Tuning a nanobody against a response regulator receiver domain

The target is a response regulator receiver domain-containing protein from Sphingobacteriaceae. The site in question is a mostly helical surface that mixes charged and hydrophobic side chains.

The target sequence is: MEKIIYVVEDNIDISELIIIILKDAGFQVNAAATVDGFYKLLETRMPDLILLDIMLPDGNGVEVCNDLKQKKAFRNVPLILMSAHAKMSVIARECPANDFIAKPFDIFELTDKVNVQLAS

The starting binder, a 125-residue nanobody, is: QVQLVESGGGLVQPGGSLRLSCAASGFTFKYWAMNWVRQPPGKGLEWVSDISGDDGTTTYADSVEGRFTIIRDNDKKMVYLQMTSLKTEDTAVYYCARGTPMLPGRGNLDELDYEGQGTQVTVSS

Predicted starting complex, target first:
């Protein structure tokens, strides 16, 4: 069964790059540009991993992470937060995300972090 | 953190009506299906109703369909259960529970999170 990754990123160029990288690595990828769009994706299927930008036009990825991780069904779904300027130590204390990636990111760092989370 | 506070229970005669309320906090309410579940005396949990987070789609257990109405108010972060034509078998502690994102879970108790103490409904002659 092919793993599906949900990517939540409002910058079209970054989103398209992530999609290309992850599809080349063998994953199915669905993308949303907003928090509303992400919750619409959840109506159709549970993802195997969530890649979520902290800064979104209609909300905050940290808040989304907290909402999901409070729910039993999502506690075991890996969630990686993406941040351009966040202090990672502060975010780590405030959010039960499984991992974090800084923007701009190395292509291999992204793929490695995703693979590590899905192997767990 | 998620908090759900149920209220509105009481003693009522058969054929009567009650409206239960559930105040929700600690999550982005509009994105989550909400549920009513009940526990009759000495019995396990029984699913009653749910309502979707997006379009307000409702579903009901066969035993209450046509008598109970689930309602949500996203602005006030409230869920209600309007109960009419009450029967003695409706006697239970009623709980509000957060369900699945957006769509109703359609009676799957395993997908529900219970945070409140519930509210007692007693239907007696």
């Amino acid at each position: 069964m092919e793993k599906i990754i949900y990517v939540v990123e409002d910058n079209i160029d970054i989103s398209e790059l992530i999609i290309i990288i992850l599809k080349d690595a063998g994953f199915q990828v669905n993308a949303a540009a907003t928090v509303d769009g992400f919750y619409k994706l959840l109506e159709t299927r549970m993802p195997d991993l969530i890649l979520l930008d902290i800064m979104l036009p209609d909300g905050n990825g940290v808040e989304v992470c907290n909402d999901l991780k409070q729910k039993k069904a999502f506690r075991n779904v890996p969630l990686i937060l993406m941040s351009a300027h966040a202090k990672m130590s502060v975010i780590a204390r405030e959010c039960p995300a499984n991992d974090f990636i800084a923007k701009p990111f190395d292509i291999f760092e992204l793929t490695d972090k995703v693979n590590v989370q899905l192997a767990s | 953190q998620v908090q759900l506070v149920e209220s509105g229970g009481g003693l009522v005669q058969p054929g009567g009506s009650l409206r239960l309320s559930c105040a929700a906090s600690g999550f982005t309410f509009k994105y989550w299906a909400m549920n009513w579940v009940r526990q009759p005396p000495g019995k396990g949990l029984e699913w009653v109703s749910d309502i979707s987070g997006d379009d307000g789609t409702t579903t009901y257990a066969d035993s209450v369909e046509g008598r109970f109405t689930i309602i949500r108010d996203n602005d006030k972060k409230m869920v209600y259960l309007q109960m009419t034509s009450l029967k003695t078998e409706d006697t239970a502690v009623y709980y509000c529970a957060r369900g699945t994102p957006m769509l109703p879970g359609r009676g799957n108790l395993d997908e529900l999170d219970y945070e409140g103490q519930g509210t007692q409904v007693t239907v007696s002659s």

Residues are numbered sequentially along each chain, not by an antibody scheme. Every structure and outcome here is a computational prediction, and none comes from an assay. Each design mutates the incumbent, the best design so far, and is compared with it.

The binder's G99 makes a backbone hydrogen bond to target K71. What does G99Y do to the predicted strength of the complex? It weakens it greatly, leaving no reliable pose. There is probably no room for a ring where the backbone runs so close to the target.

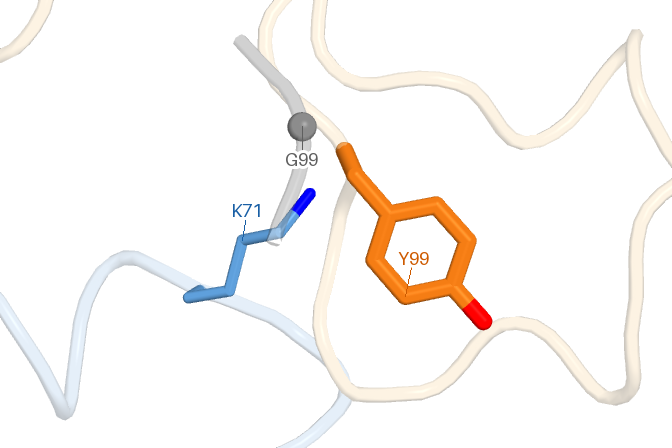
G99Y overlaid on the earlier pose near target K71, with the old residue in gray, the new one in orange and the target in blue. These views use one predicted model apiece and draw its polar contacts as dashes; the discussion ignores those that don't recur across predictions.

Next door, binder R98 hydrogen-bonds to the backbone of target D67, rests against K71 and bonds to that lysine through its own backbone. How does binding shift, if at all, with R98K? Predicted binding shifts far downward, and the nanobody's placement becomes uncertain. Lysine keeps the charge, so arginine's reach and forked hydrogen-bonding tip likely matter.

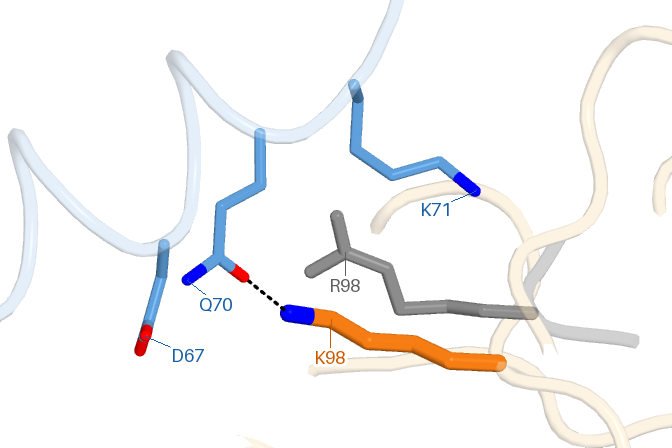
R98K beside target D67, Q70 and K71.

Binder W32 lies against target Y39, D67, L68 and K71. Which is predicted to bind more tightly, W32V or the incumbent? The incumbent, by a wide margin. The variant has no dependable pose, and valine is presumably too small to span those residues.

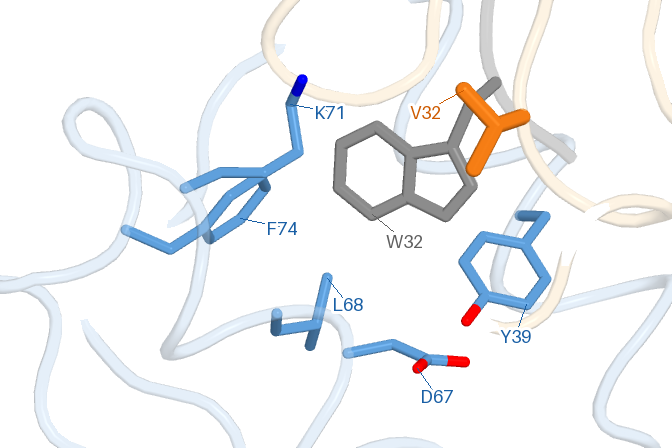
W32V among target Y39, D67, L68, K71 and F74.

Does W32R, which gives the same patch a long, charged side chain, make the association less stable? Yes, it is predicted to be much less stable, again without a trustworthy pose. Alongside the valine result, this suggests that the patch needs tryptophan's broad aromatic face.

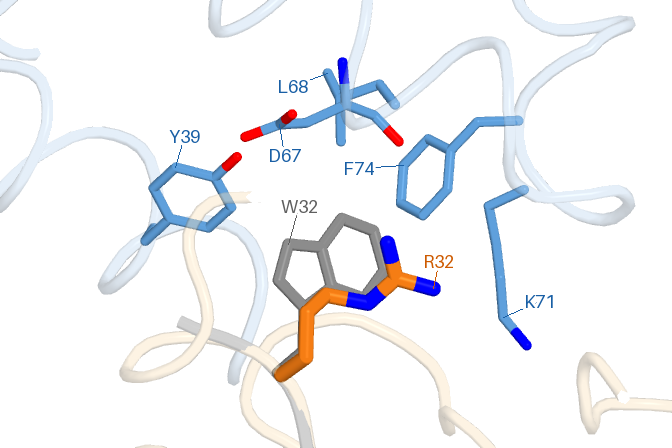
W32R overlaid on the earlier pose, with target Y39, D67, L68, K71 and F74.

Binder L112 only grazes target K71. Is the effect of L112Y on predicted affinity positive, negative or null? Strongly negative, and no clear binding mode emerges. So faint a contact does not explain the loss, though the ring may crowd the binder's own loop.

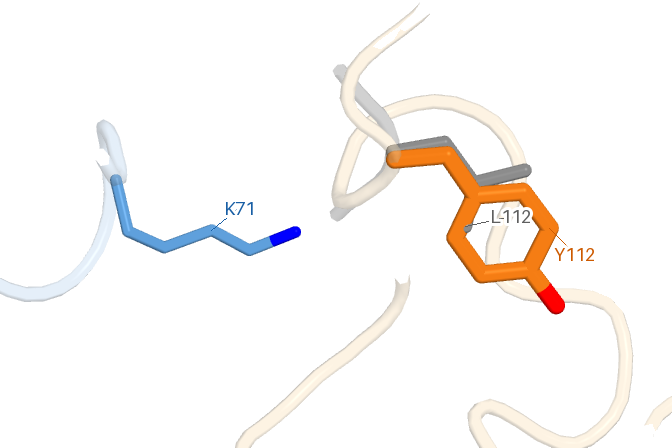
L112Y near target K71.

Binder T28 hydrogen-bonds to target D67 through both backbone and side chain. What does T28I do to the modelled strength of the complex? Nothing notable, so it is not kept. Isoleucine retains the backbone bond and leans on target E63 and D67, while binder R98 stops resting against target K71. The new packing may roughly repay the lost hydroxyl bond.

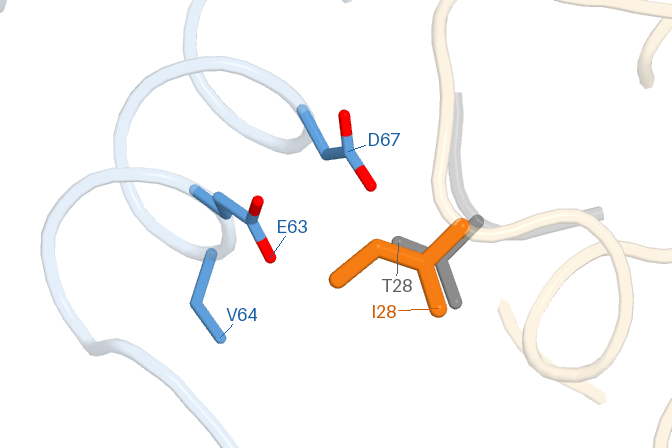
T28I with target E63, V64 and D67.

Binder Y31 covers target V35, D36 and Y39 and hydrogen-bonds to D36. Which way, if any, does Y31L move binding? Sharply downward in the prediction, with no settled pose. Leucine offers neither a flat ring nor a hydroxyl, and this design cannot separate the two losses.

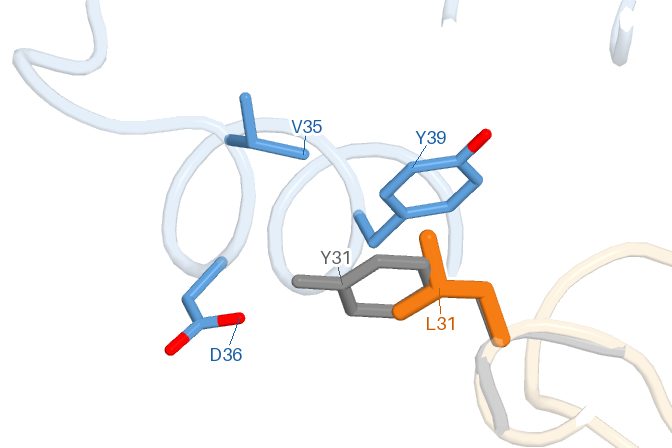
Y31L overlaid on the earlier pose, with target V35, D36 and Y39.

Binder M102 sits against target Y39 and E43. Between M102N and the incumbent, still the starting design, which binds more tightly? M102N is predicted to, and it becomes the incumbent. Asparagine stays against target E43 and hydrogen-bonds to both E43 and the Y39 backbone. Further hydrogen bonds link binder V2 to target Q70, and binder L112 and D113 to target K72. A short amide seems to satisfy polar groups that methionine merely covers.

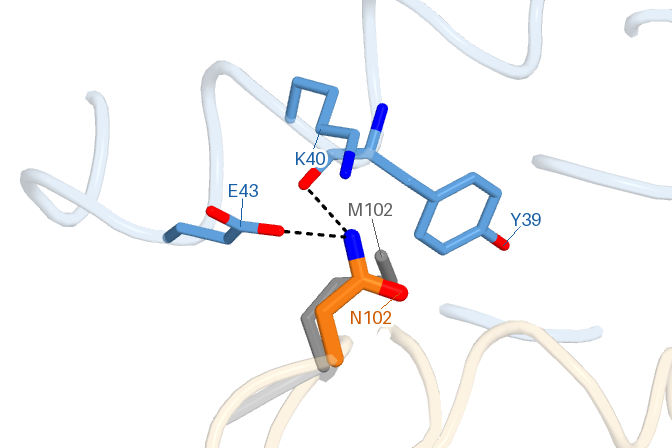
M102N beside target Y39, K40 and E43.

The backbone of binder L112 now bonds to target K72. Does L112H make the association less stable? Yes, computed stability falls steeply, and the binder cannot be placed with confidence. Histidine could make the same backbone bond, so the trouble, as with tyrosine, may be accommodating a ring.

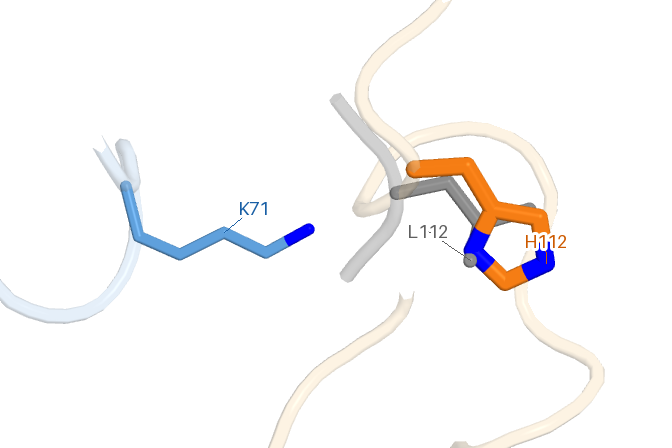
L112H near target K71.

Binder T28 still holds target D67 by backbone and hydroxyl. Is the effect of T28L on affinity positive, negative or null? The predicted effect is positive, and T28L joins M102N in the incumbent. Leucine keeps the backbone bond and settles against target V64 and D67. Binder W32 gains a hydrogen bond and R98 a salt bridge to target D67, and the binder's G26 backbone bonds to target Q70. In exchange, binder P101 leaves target Y39, and target K72 loses its bond to L112 and a salt bridge to D113. Reaching V64 may be what sets leucine apart from isoleucine, although isoleucine was tried without M102N.

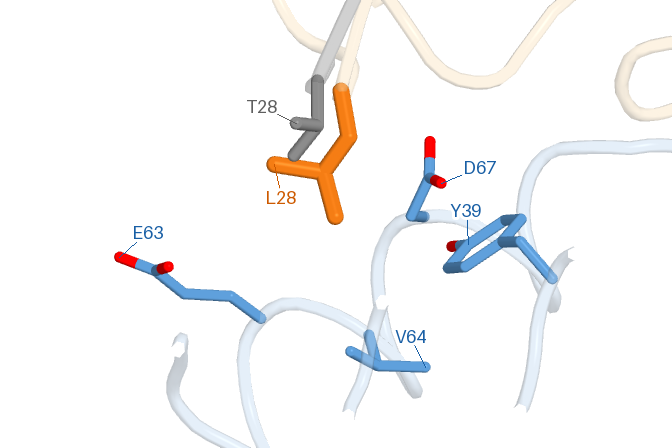
T28L with target Y39, E63, V64 and D67.

Binder L112 is back to just brushing target K71. What does L112D do to the strength of the complex? Little is predicted to change, and leucine stays. Aspartate finds no lasting partner on the target, while binder L28 picks up target Y39. Since a small, charged residue is tolerated, the earlier losses here look like a matter of shape.

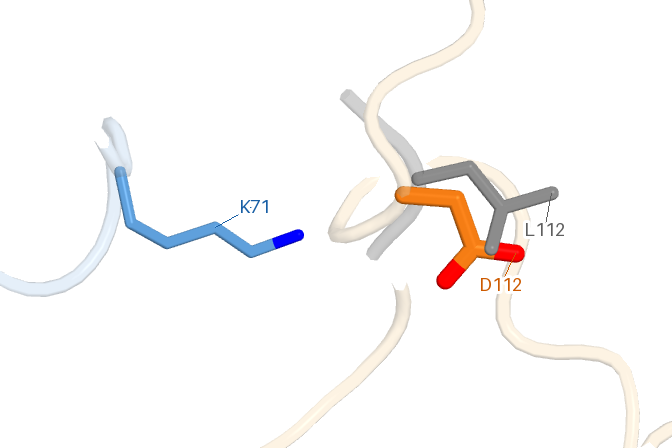
L112D near target K71.

Binder P101 nestles against target L42 and F74. How does binding respond to P101M? It shifts far downward in the model. Methionine touches both residues plus target Y39, binder K30 gains a salt bridge to target D36, and binder R98 bonds to target Q70. However, binder V2 and N102 lose hydrogen bonds to target Q70 and Y39 respectively, and binder L103 leaves target E43. Proline's rigidity probably holds the loop in a shape that its neighbors depend on.

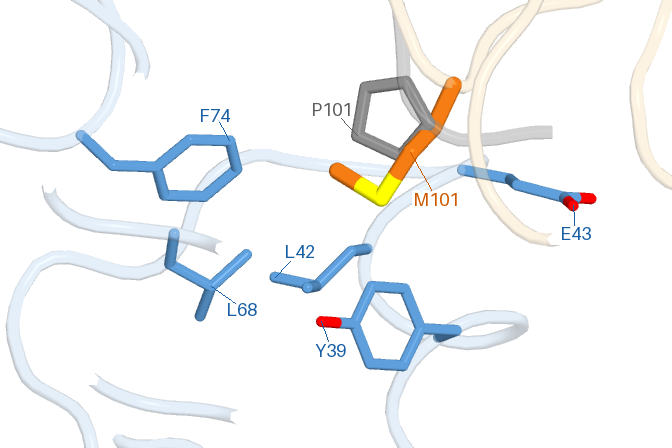
P101M among target Y39, L42, E43, L68 and F74.

Binder N102 hydrogen-bonds to target E43 and the Y39 backbone. Which holds the target more tightly, N102K or the incumbent? The incumbent, by a large predicted margin. Lysine touches E43 but makes neither bond, and no salt bridge forms despite the opposite charges. Binder G26 also loses its bond to target Q70. Well-placed hydrogen bonds appear to count for more here than charge.

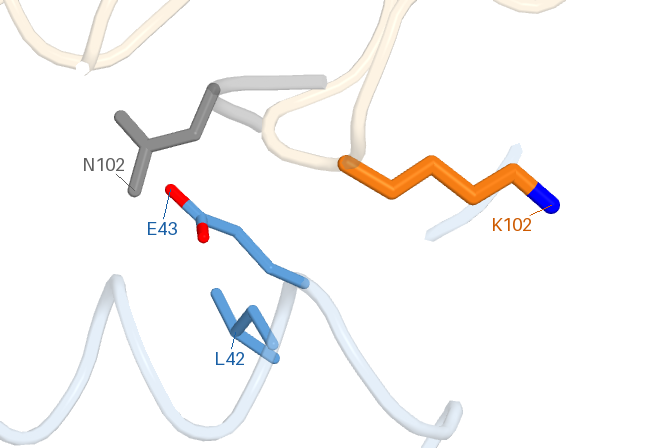
N102K with target L42 and E43, the earlier binder overlaid on the new pose.

Binder G99 meets target K71 through a backbone hydrogen bond. Does G99A make the association less stable? Yes, it is predicted to be less stable. Alanine only skims K71, and although binder T100 now contacts that lysine, binder V2 and N102 lose their hydrogen bonds to the target. Even a methyl group seems to displace the loop, which fits the larger loss with tyrosine.

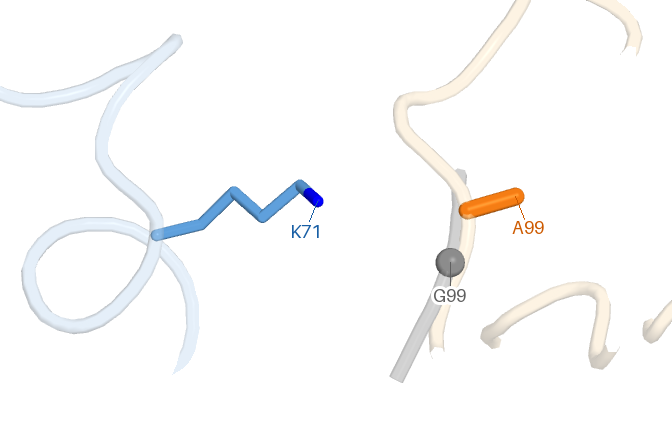
G99A beside target K71.

Binder Y31 still lies across target V35, D36 and Y39, bonded to D36. Is the effect of Y31H on affinity positive, negative or null? About null, as computed, so tyrosine remains. Histidine stays against D36 and Y39 but gives up V35 and the hydrogen bond. Set beside Y31L, this points to the flat ring as the important feature.

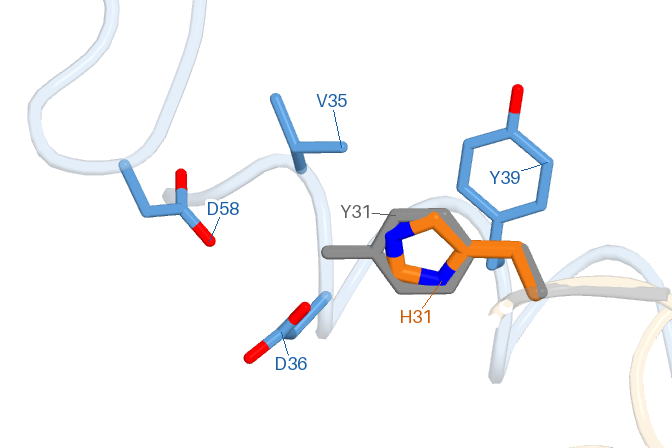
Y31H with target V35, D36, Y39 and D58.

Binder D113 rests against target K71, forms a salt bridge with it and hydrogen-bonds to the K72 backbone. What does D113L do to the strength of the complex? It is predicted to weaken it severely, and no credible pose remains. Leucine can make neither polar interaction, which likely costs dearly beside these lysines.

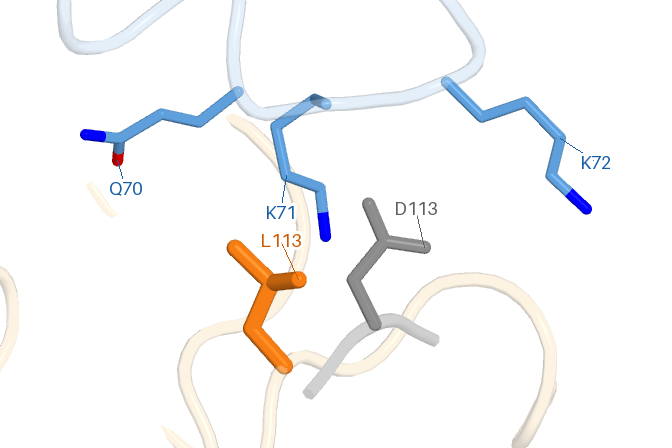
D113L beside target Q70, K71 and K72.

Binder D55 has no consistent contact with the target. Does binding shift with D55G, and in which direction? Predicted binding shifts upward, and the mutation is kept. Glycine has no stable contact either, but neighboring binder D54 no longer sits close to the like-charged target E43. A more flexible, less acidic loop may ease that repulsion, though the evidence is indirect.

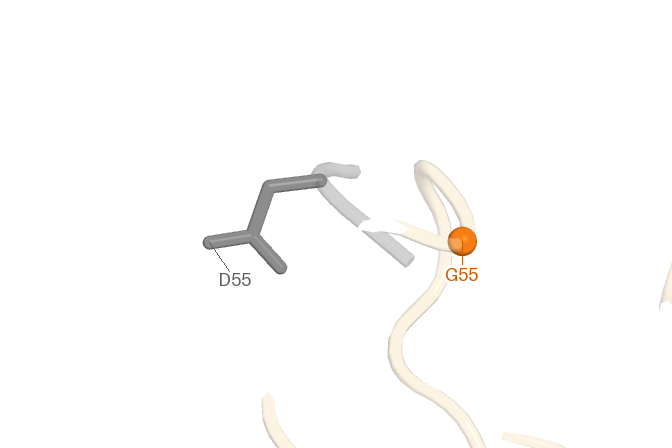
D55G, with the earlier binder overlaid on the new pose and no target residue near enough to draw.

The best design overall is T28L+D55G+M102N, which has a confidently modelled interface and is predicted to bind far better than the start.

Its sequence is: QVQLVESGGGLVQPGGSLRLSCAASGFLFKYWAMNWVRQPPGKGLEWVSDISGDGGTTTYADSVEGRFTIIRDNDKKMVYLQMTSLKTEDTAVYYCARGTPNLPGRGNLDELDYEGQGTQVTVSS

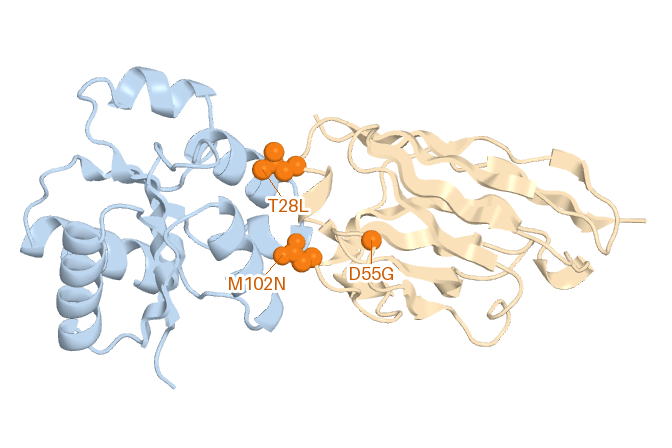
The whole final complex, with the target in pale blue, the binder in pale orange and T28L+D55G+M102N marked as orange spheres.

So what does this target want from a binder? The predictions favor a core built around target Y39, D67 and K71. On the binder, that means tryptophan at 32 to span all three, a flat ring at 31 against target D36 and Y39, arginine at 98 to pair with target D67, and aspartate at 113 to pair with target K71. The binder's long loop does best with glycine at 99, proline at 101 against target L42 and F74, and a short amide at 102 that bonds to target Y39 and E43. At the edges, the predictions prefer leucine at 28, reaching target V64, and glycine at 55, perhaps to keep negative charge away from target E43.

They disfavor adding a side chain at binder position 99, putting tyrosine or histidine at 112, removing the rings at 31, 32 or 101, and trading the acid at 113 for a hydrophobic residue. They also disfavor lysine at 98 or 102, where a complementary charge appears to be no substitute for the geometry of the side chain it replaces.